Biochemist: An isoleucine on a strand of the target lies beside helices studded with charged side chains. The protein is a bacterial mRNA interferase toxin of the RelE/StbE family, from a type II toxin-antitoxin system.

The target sequence is: MMKKIHSSTSFGKDIERLIKRNKDMEKLKSVIRSLARGEKLDQIHRDHKLTGNYYGCRDCHIESDWLLIYKYDEETLFLIRTGTHSDLFKK

The starting minibinder, of 89 residues, is: MSAVERIERLLERLKRALAARGPDLLIDGALFFARIRVRYRELAEAVRRGEIDEREFLRRLRRRVRELIAENPQFADLGEEFIREAFDR

The predicted pose of the binder on its target:
């Protein structure tokens, strides 16, 4: 059973930035599909809950310095942000 | 209306059409349009810097969209509509 997918405007801009950097977007698609199907992510993705400004969200790694910030409920996967640690946490 | 402005409006309309296609195609479709938008922004910047004119802008954008259609035949209808609307009239 596959959840609906919702993405923010910020996520769309994050995607464009990663495309310009020539990142392998198939890696991101693979993880998003797994999350939308409710599948457990492999431990290498280091999936975990976030606190602070992203309370209620989770973080997983597409690559060592390529993060996906997301959340979900029973019906919907919400894609919040994606990018390097610097992209997402540098002011 | 400039070519850049017309392209922006067209992409927004086609993105809404993609949203109606259901979740199986949404991820791939979102990337299909994101790659078009990245390319058109690159080309629009080149026009703004005087490196190419609008005619060359449209020629290069058309070429890129056709490449993306070839790589993503499931979106050929949306990609062909983009080409028809952007380069016709």
């Amino acid at each position: 059973m596959m959840k609906k997918i919702h993405s923010s405007t910020s996520f769309g801009k994050d995607i464009e930035r990663l495309i310009k950097r020539n990142k392998d977007m198939e890696k991101l698609k693979s993880v998003i599909r797994s999350l939308a199907r409710g599948e457990k992510l492999d431990q290498i993705h280091r999936d975990h809950k976030l606190t602070g400004n992203y309370y209620g969200c989770r973080d997983c790694h597409i690559e060592s310095d390529w993060l996906l910030i997301y959340k979900y409920d029973e019906e919907t996967l919400f894609l919040i942000r994606t990018g390097t640690h610097s992209d997402l946490f540098k002011k | 209306m400039s070519a850049v402005e017309r392209i922006e409006r067209l992409l927004e309309r086609l993105k809404r059409a993609l949203a109606a296609r259901g979740p199986d195609l949404l991820i791939d479709g979102a990337l299909f349009f994101a790659r078009i938008r990245v390319r058109y922004r690159e080309l629009a910047e080149a026009v703004r810097r005087g490196e190419i004119d609008e005619r060359e802008f449209l020629r290069r954008l058309r070429r890129r969209v056709r490449e993306l259609i070839a790589e993503n035949p499931q979106f050929a209808d949306l990609g062909e509509e983009f080409i028809r609307e952007a380069f016709d009239r």

How do they meet?

Structural biologist: All structures and binding outcomes here are computed predictions, not measurements. The binder's second helix sets L26 and I27 against that isoleucine, target I5. Binder D28 forms salt bridges with target K29 and R33, while binder R37 and R41 pair with target E16.

Biochemist: What happens with R37V?

Structural biologist: Binder R37 lies against target E16 as well as pairing with its charge. The substitution is predicted to boost binding, so this candidate becomes the parent sequence. Valine makes no lasting contact, but the binder shifts, bringing its P23 and L26 onto target M2 and its A30 onto target I5, while its D28 loses target R33. The benefit probably comes from this repositioning.

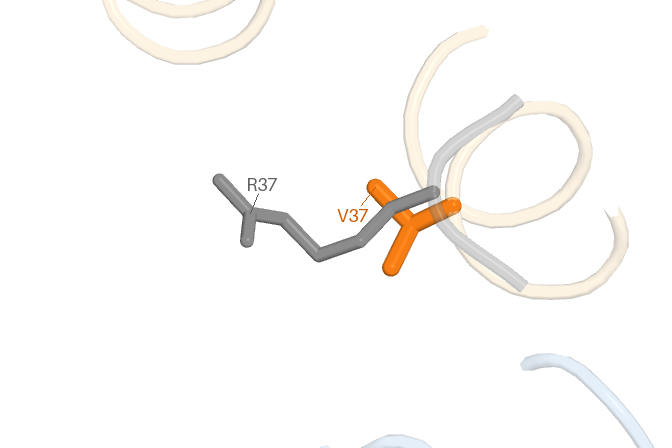
R37V, with the old binder overlaid on the new pose and no target residue near enough to draw; close-ups show old side chains gray, new ones orange and target residues blue. Each close-up shows one of several predicted models, with close polar atoms joined by dashes; only those that persist from model to model count as bonds in the text.

Biochemist: How does I27L fare?

Structural biologist: Binder I27 nestles among target I5, K29, I32 and R33. With leucine, predicted affinity decreases. The pose moves, and the side chain keeps only target K29 and I32. Both residues are hydrophobic and equal in size, so isoleucine's branching near the backbone probably fits better.

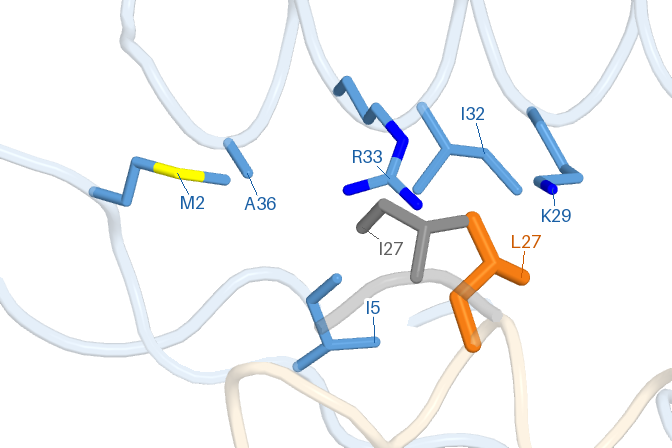
I27L with target M2, I5, K29, I32, R33 and A36.

Biochemist: And R35H?

Structural biologist: In the parent sequence, binder R35 runs along target I15, E16 and I19 and forms a salt bridge with that glutamate. This candidate is predicted to bind worse. Histidine retains only target I19, in a shifted pose. Shorter and mostly uncharged, it seems unable to replace arginine's reach and charge.

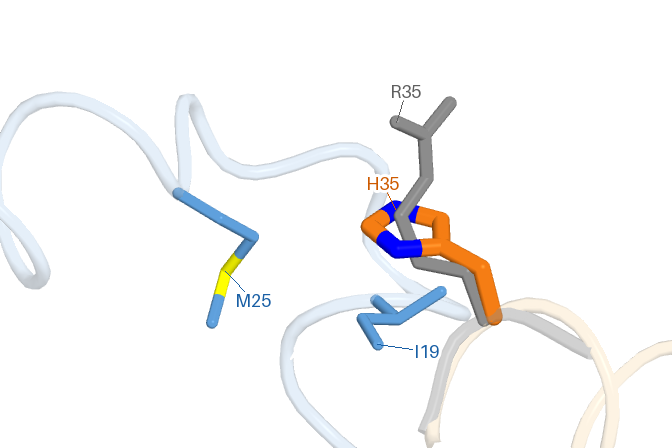
R35H with target I19 and M25, the old binder overlaid on the new pose.

Biochemist: What about L26I+R35L?

Structural biologist: Binder L26 covers target M2 and I5, and binder R35 spans target I15, E16 and I19. The pair is predicted to diminish binding greatly. Isoleucine only grazes target I5, while leucine keeps target I15 and E16 but loses I19 and the salt bridge. Either substitution could be responsible, or both.

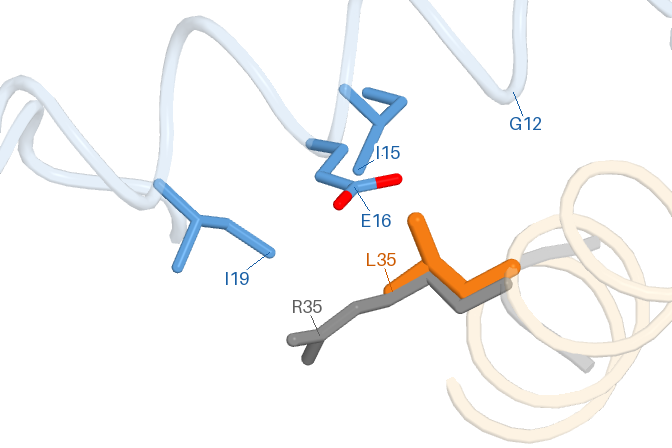
R35L with target G12, I15, E16 and I19.

Biochemist: What does I83V do?

Structural biologist: Binder I83, in the fourth helix, has no persistent contact with the target. The candidate is less likely to bind, by the model. Valine has none either, so the contacts don't explain this result.

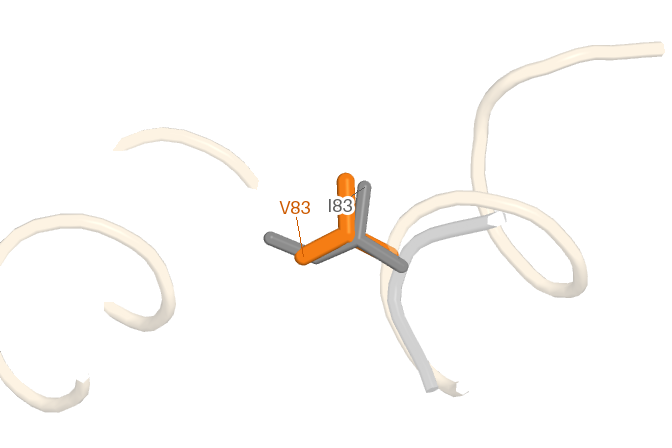
I83V, with no target residue near enough to draw.

Biochemist: And R41Y?

Structural biologist: In the parent sequence, binder R41 touches target T9 and hydrogen-bonds to it. Tyrosine is predicted to be tolerated, with binding about unchanged, and is not carried forward. It still rests on target T9 without the hydrogen bond, suggesting that this bond is dispensable.

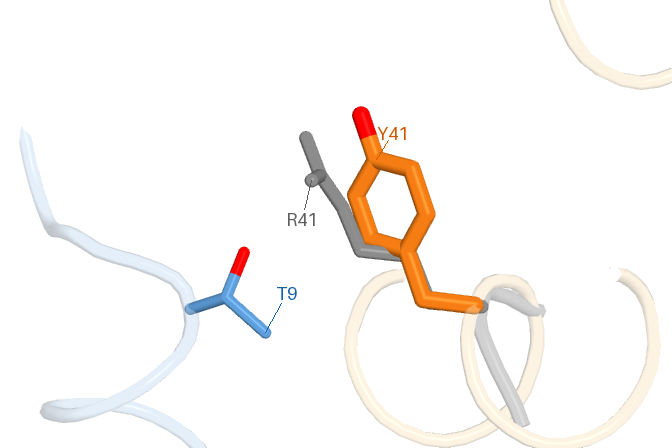
R41Y with target T9.

Biochemist: How about L26E+A30V?

Structural biologist: Binder L26 and A30 both meet target I5, and the leucine also reaches target M2. Together the substitutions are predicted to be damaging. Both new residues touch target I5, but glutamate loses M2. A charge may suit this nonpolar patch poorly, though valine's effect can't be separated.

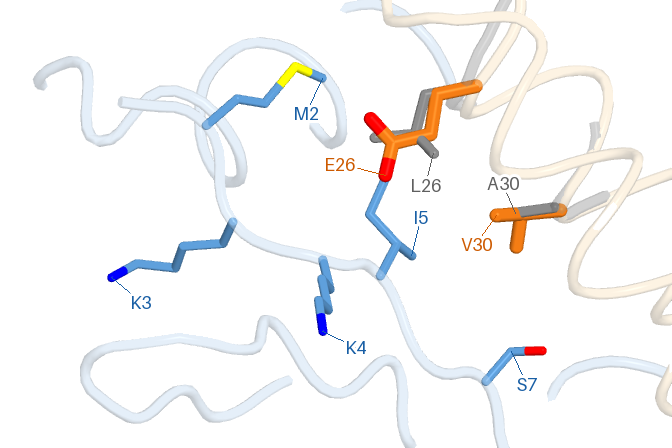
L26E+A30V with target M2, K3, K4, I5 and S7.

Biochemist: What comes of L26E+R35H?

Structural biologist: Binder L26 sits on target M2 and I5, and binder R35 on target I15, E16 and I19. Predicted affinity decreases. In a shifted pose, glutamate touches target I5 and hydrogen-bonds to S7, while histidine keeps only target I19. The new contacts apparently fail to offset the lost packing and charge pairing.

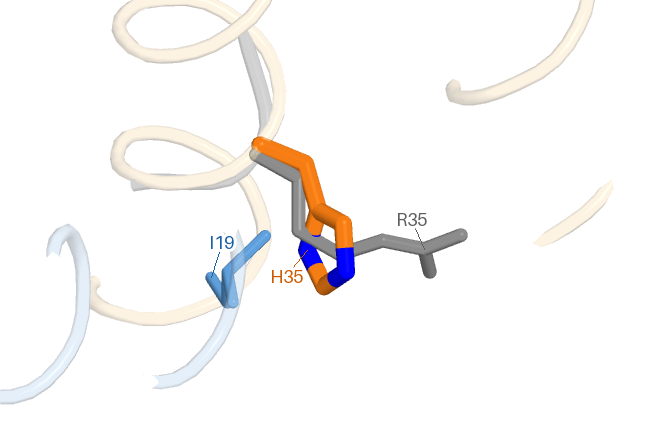
R35H with target I19, the old binder overlaid on the new pose.

Biochemist: And L26E+V37M?

Structural biologist: Binder L26 contacts target M2 and I5, whereas binder V37 has no regular partner. This candidate is predicted to bind worse. Glutamate merely brushes the target from M2 to I5, and methionine finds no steady partner. Looser packing at binder position 26 is a plausible cause.

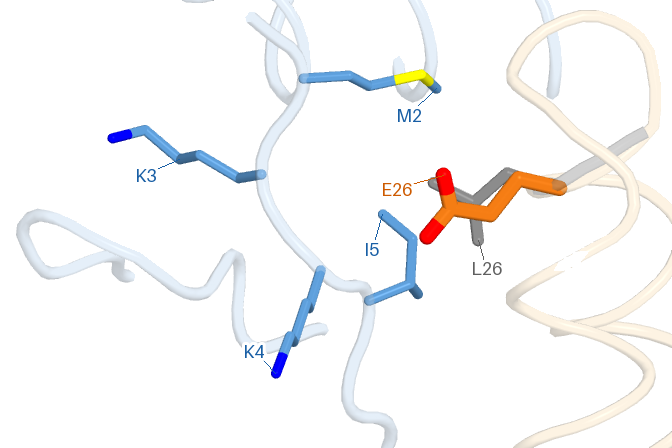
L26E with target M2, K3, K4 and I5.

Biochemist: What happens with R64K?

Structural biologist: Binder R64 reaches from the third helix to form a salt bridge with target E16. Lysine is predicted to be severely damaging. The bridge disappears, binder P23 and L26 lose target M2, and binder L31 loses target F11. Since the charge is unchanged, arginine's length or broad guanidinium group probably matters.

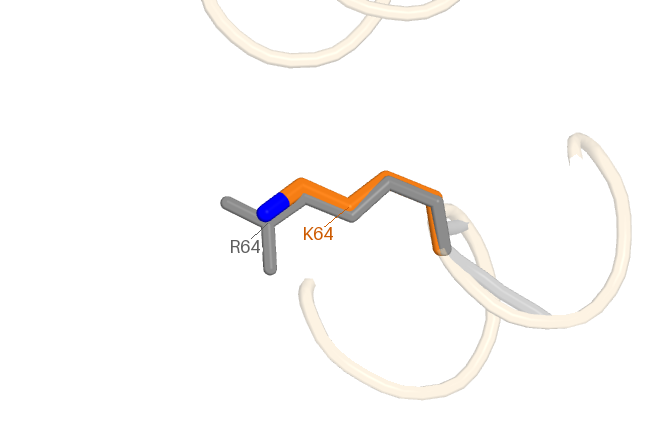
R64K, with the old binder overlaid on the new pose and no target residue near enough to draw.

Biochemist: How does L26E+I27L fare?

Structural biologist: Between them, binder L26 and I27 cover target M2, I5, K29, I32 and R33. The pair is predicted to diminish binding. The binder moves, glutamate hydrogen-bonds to the backbone and side chain of target S7, and leucine keeps target K29 and I32. Neither holds target I5, which may account for the decline.

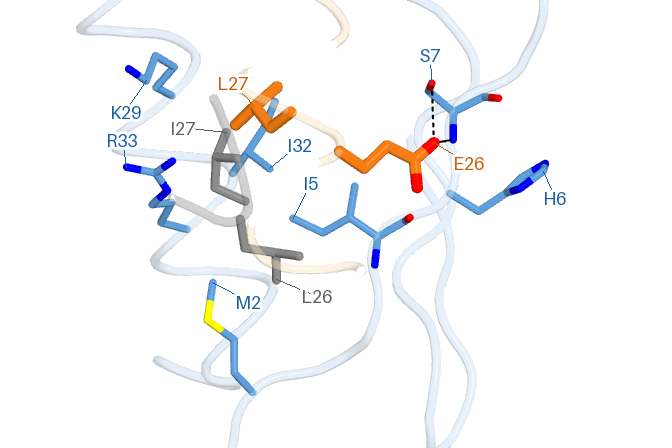
L26E+I27L with target M2, I5, H6, S7, K29, I32 and R33.

Biochemist: What about L31I+R41K?

Structural biologist: Binder L31 touches target F11, I15 and K29, and binder R41 hydrogen-bonds to target T9. The combination is predicted to be advantageous and becomes the parent sequence, with R37V retained. Isoleucine keeps only target K29, while lysine preserves both packing and hydrogen bonding with target T9. These contacts don't explain the gain, and neither substitution can take the credit alone.

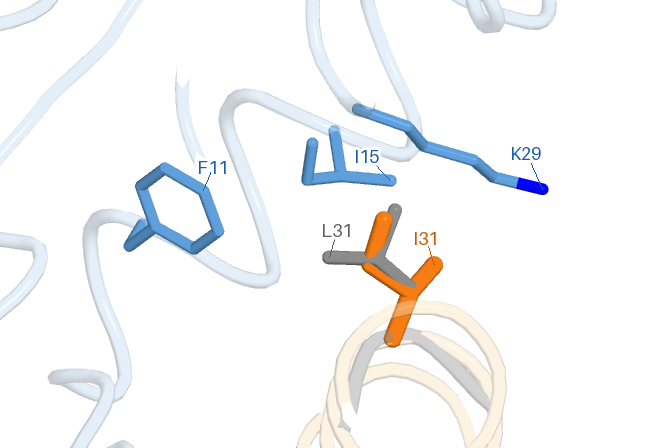
L31I with target F11, I15 and K29.

Biochemist: What does I27L+R35H do in this parent sequence?

Structural biologist: Binder I27 still meets target I5, K29, I32 and R33, and binder R35 meets target I15, E16 and I19. The candidate is less likely to bind, by the model. Leucine retains target K29 and I32, and histidine only target I19. The same losses appear with each substitution separately, so both probably contribute.

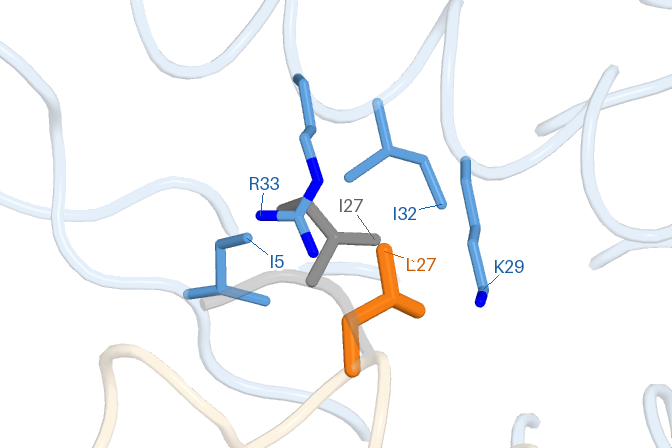
I27L with target I5, K29, I32 and R33.

Biochemist: And L26E alone?

Structural biologist: Binder L26 again lies against target M2 and I5. Predicted affinity decreases sharply. Glutamate touches target I5 and hydrogen-bonds to its backbone, but loses M2. With the substitution isolated, the likely lesson is that a hydrogen bond cannot repay the lost nonpolar contact and the cost of drawing a charge out of water.

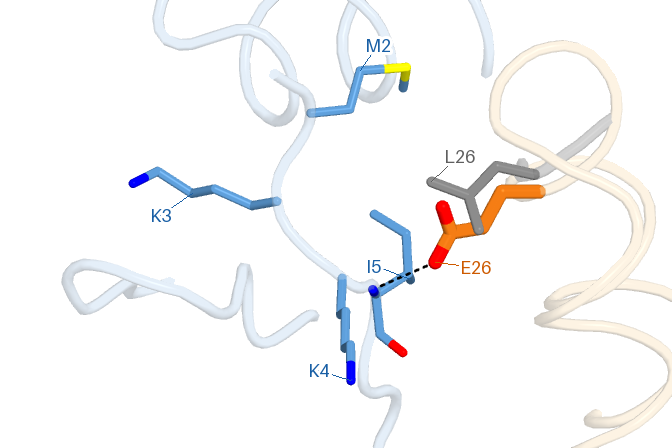
L26E with target M2, K3, K4 and I5.

Biochemist: How does L26E+V37M fare in this background?

Structural biologist: Binder L26 starts on target M2 and I5, with binder V37 unengaged. The candidate is predicted to bind far worse. Glutamate makes the same contacts as it does alone, and methionine adds nothing lasting, so L26E probably drives the loss.

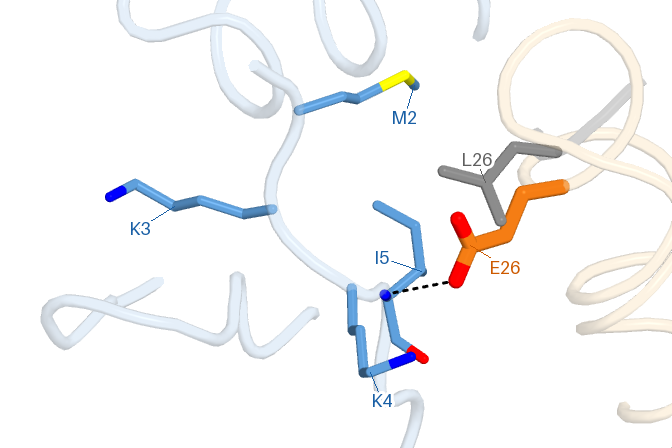
L26E beside target M2, K3, K4 and I5.

Biochemist: And R66E?

Structural biologist: Binder R66, in the third helix, has no sustained contact with the target. The substitution is predicted to be tolerated, with binding about the same, and the parent sequence stays. Glutamate is equally unengaged, which may be why reversing the charge matters little.

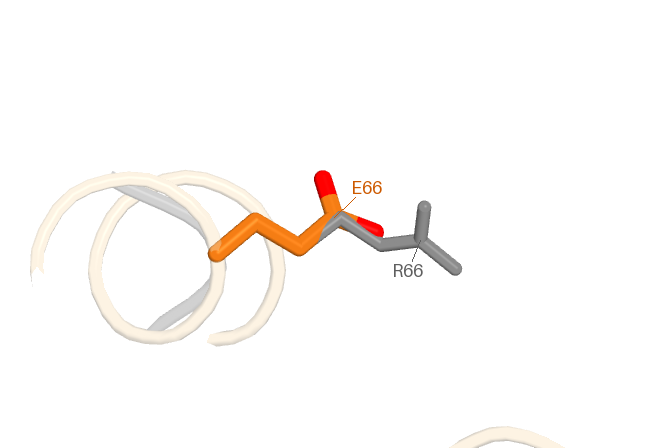
R66E, with no target residue near enough to draw.

Biochemist: Which candidate comes out best overall?

Structural biologist: R37V+L31I+R41K, which is predicted to bind better than the starting design and has a confidently modelled interface.

Its sequence is: MSAVERIERLLERLKRALAARGPDLLIDGAIFFARIVVRYKELAEAVRRGEIDEREFLRRLRRRVRELIAENPQFADLGEEFIREAFDR

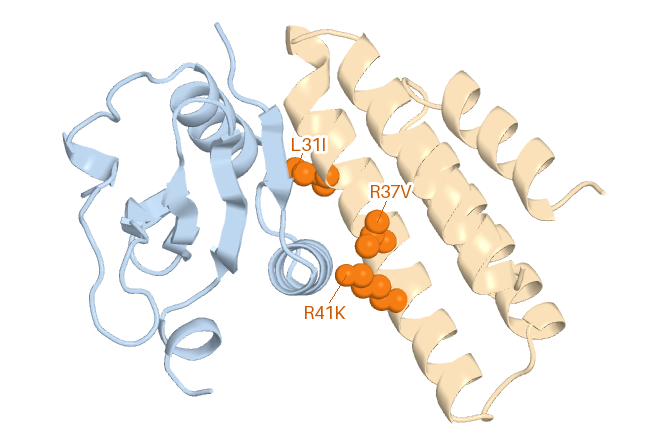
The final complex, with the target pale blue, the binder pale orange and side chains that differ from the start as orange spheres.

Biochemist: So what does this target want from a binder?

Structural biologist: The predictions favor well-fitted hydrophobic side chains around target I5: leucine at binder position 26, also covering target M2, and isoleucine at 27, reaching target K29, I32 and R33. Binder P23 and A30 flank this patch and binder D28 pairs with target K29, though none of these is varied alone. Around target E16, the predictions favor arginines at binder positions 35 and 64.

They also favor valine over arginine at binder position 37, and isoleucine at 31 together with lysine at 41, while position 66 tolerates a charge reversal. They disfavor glutamate at binder position 26, histidine at 35 and L26I+R35L, as well as the seemingly conservative I27L, R64K and I83V.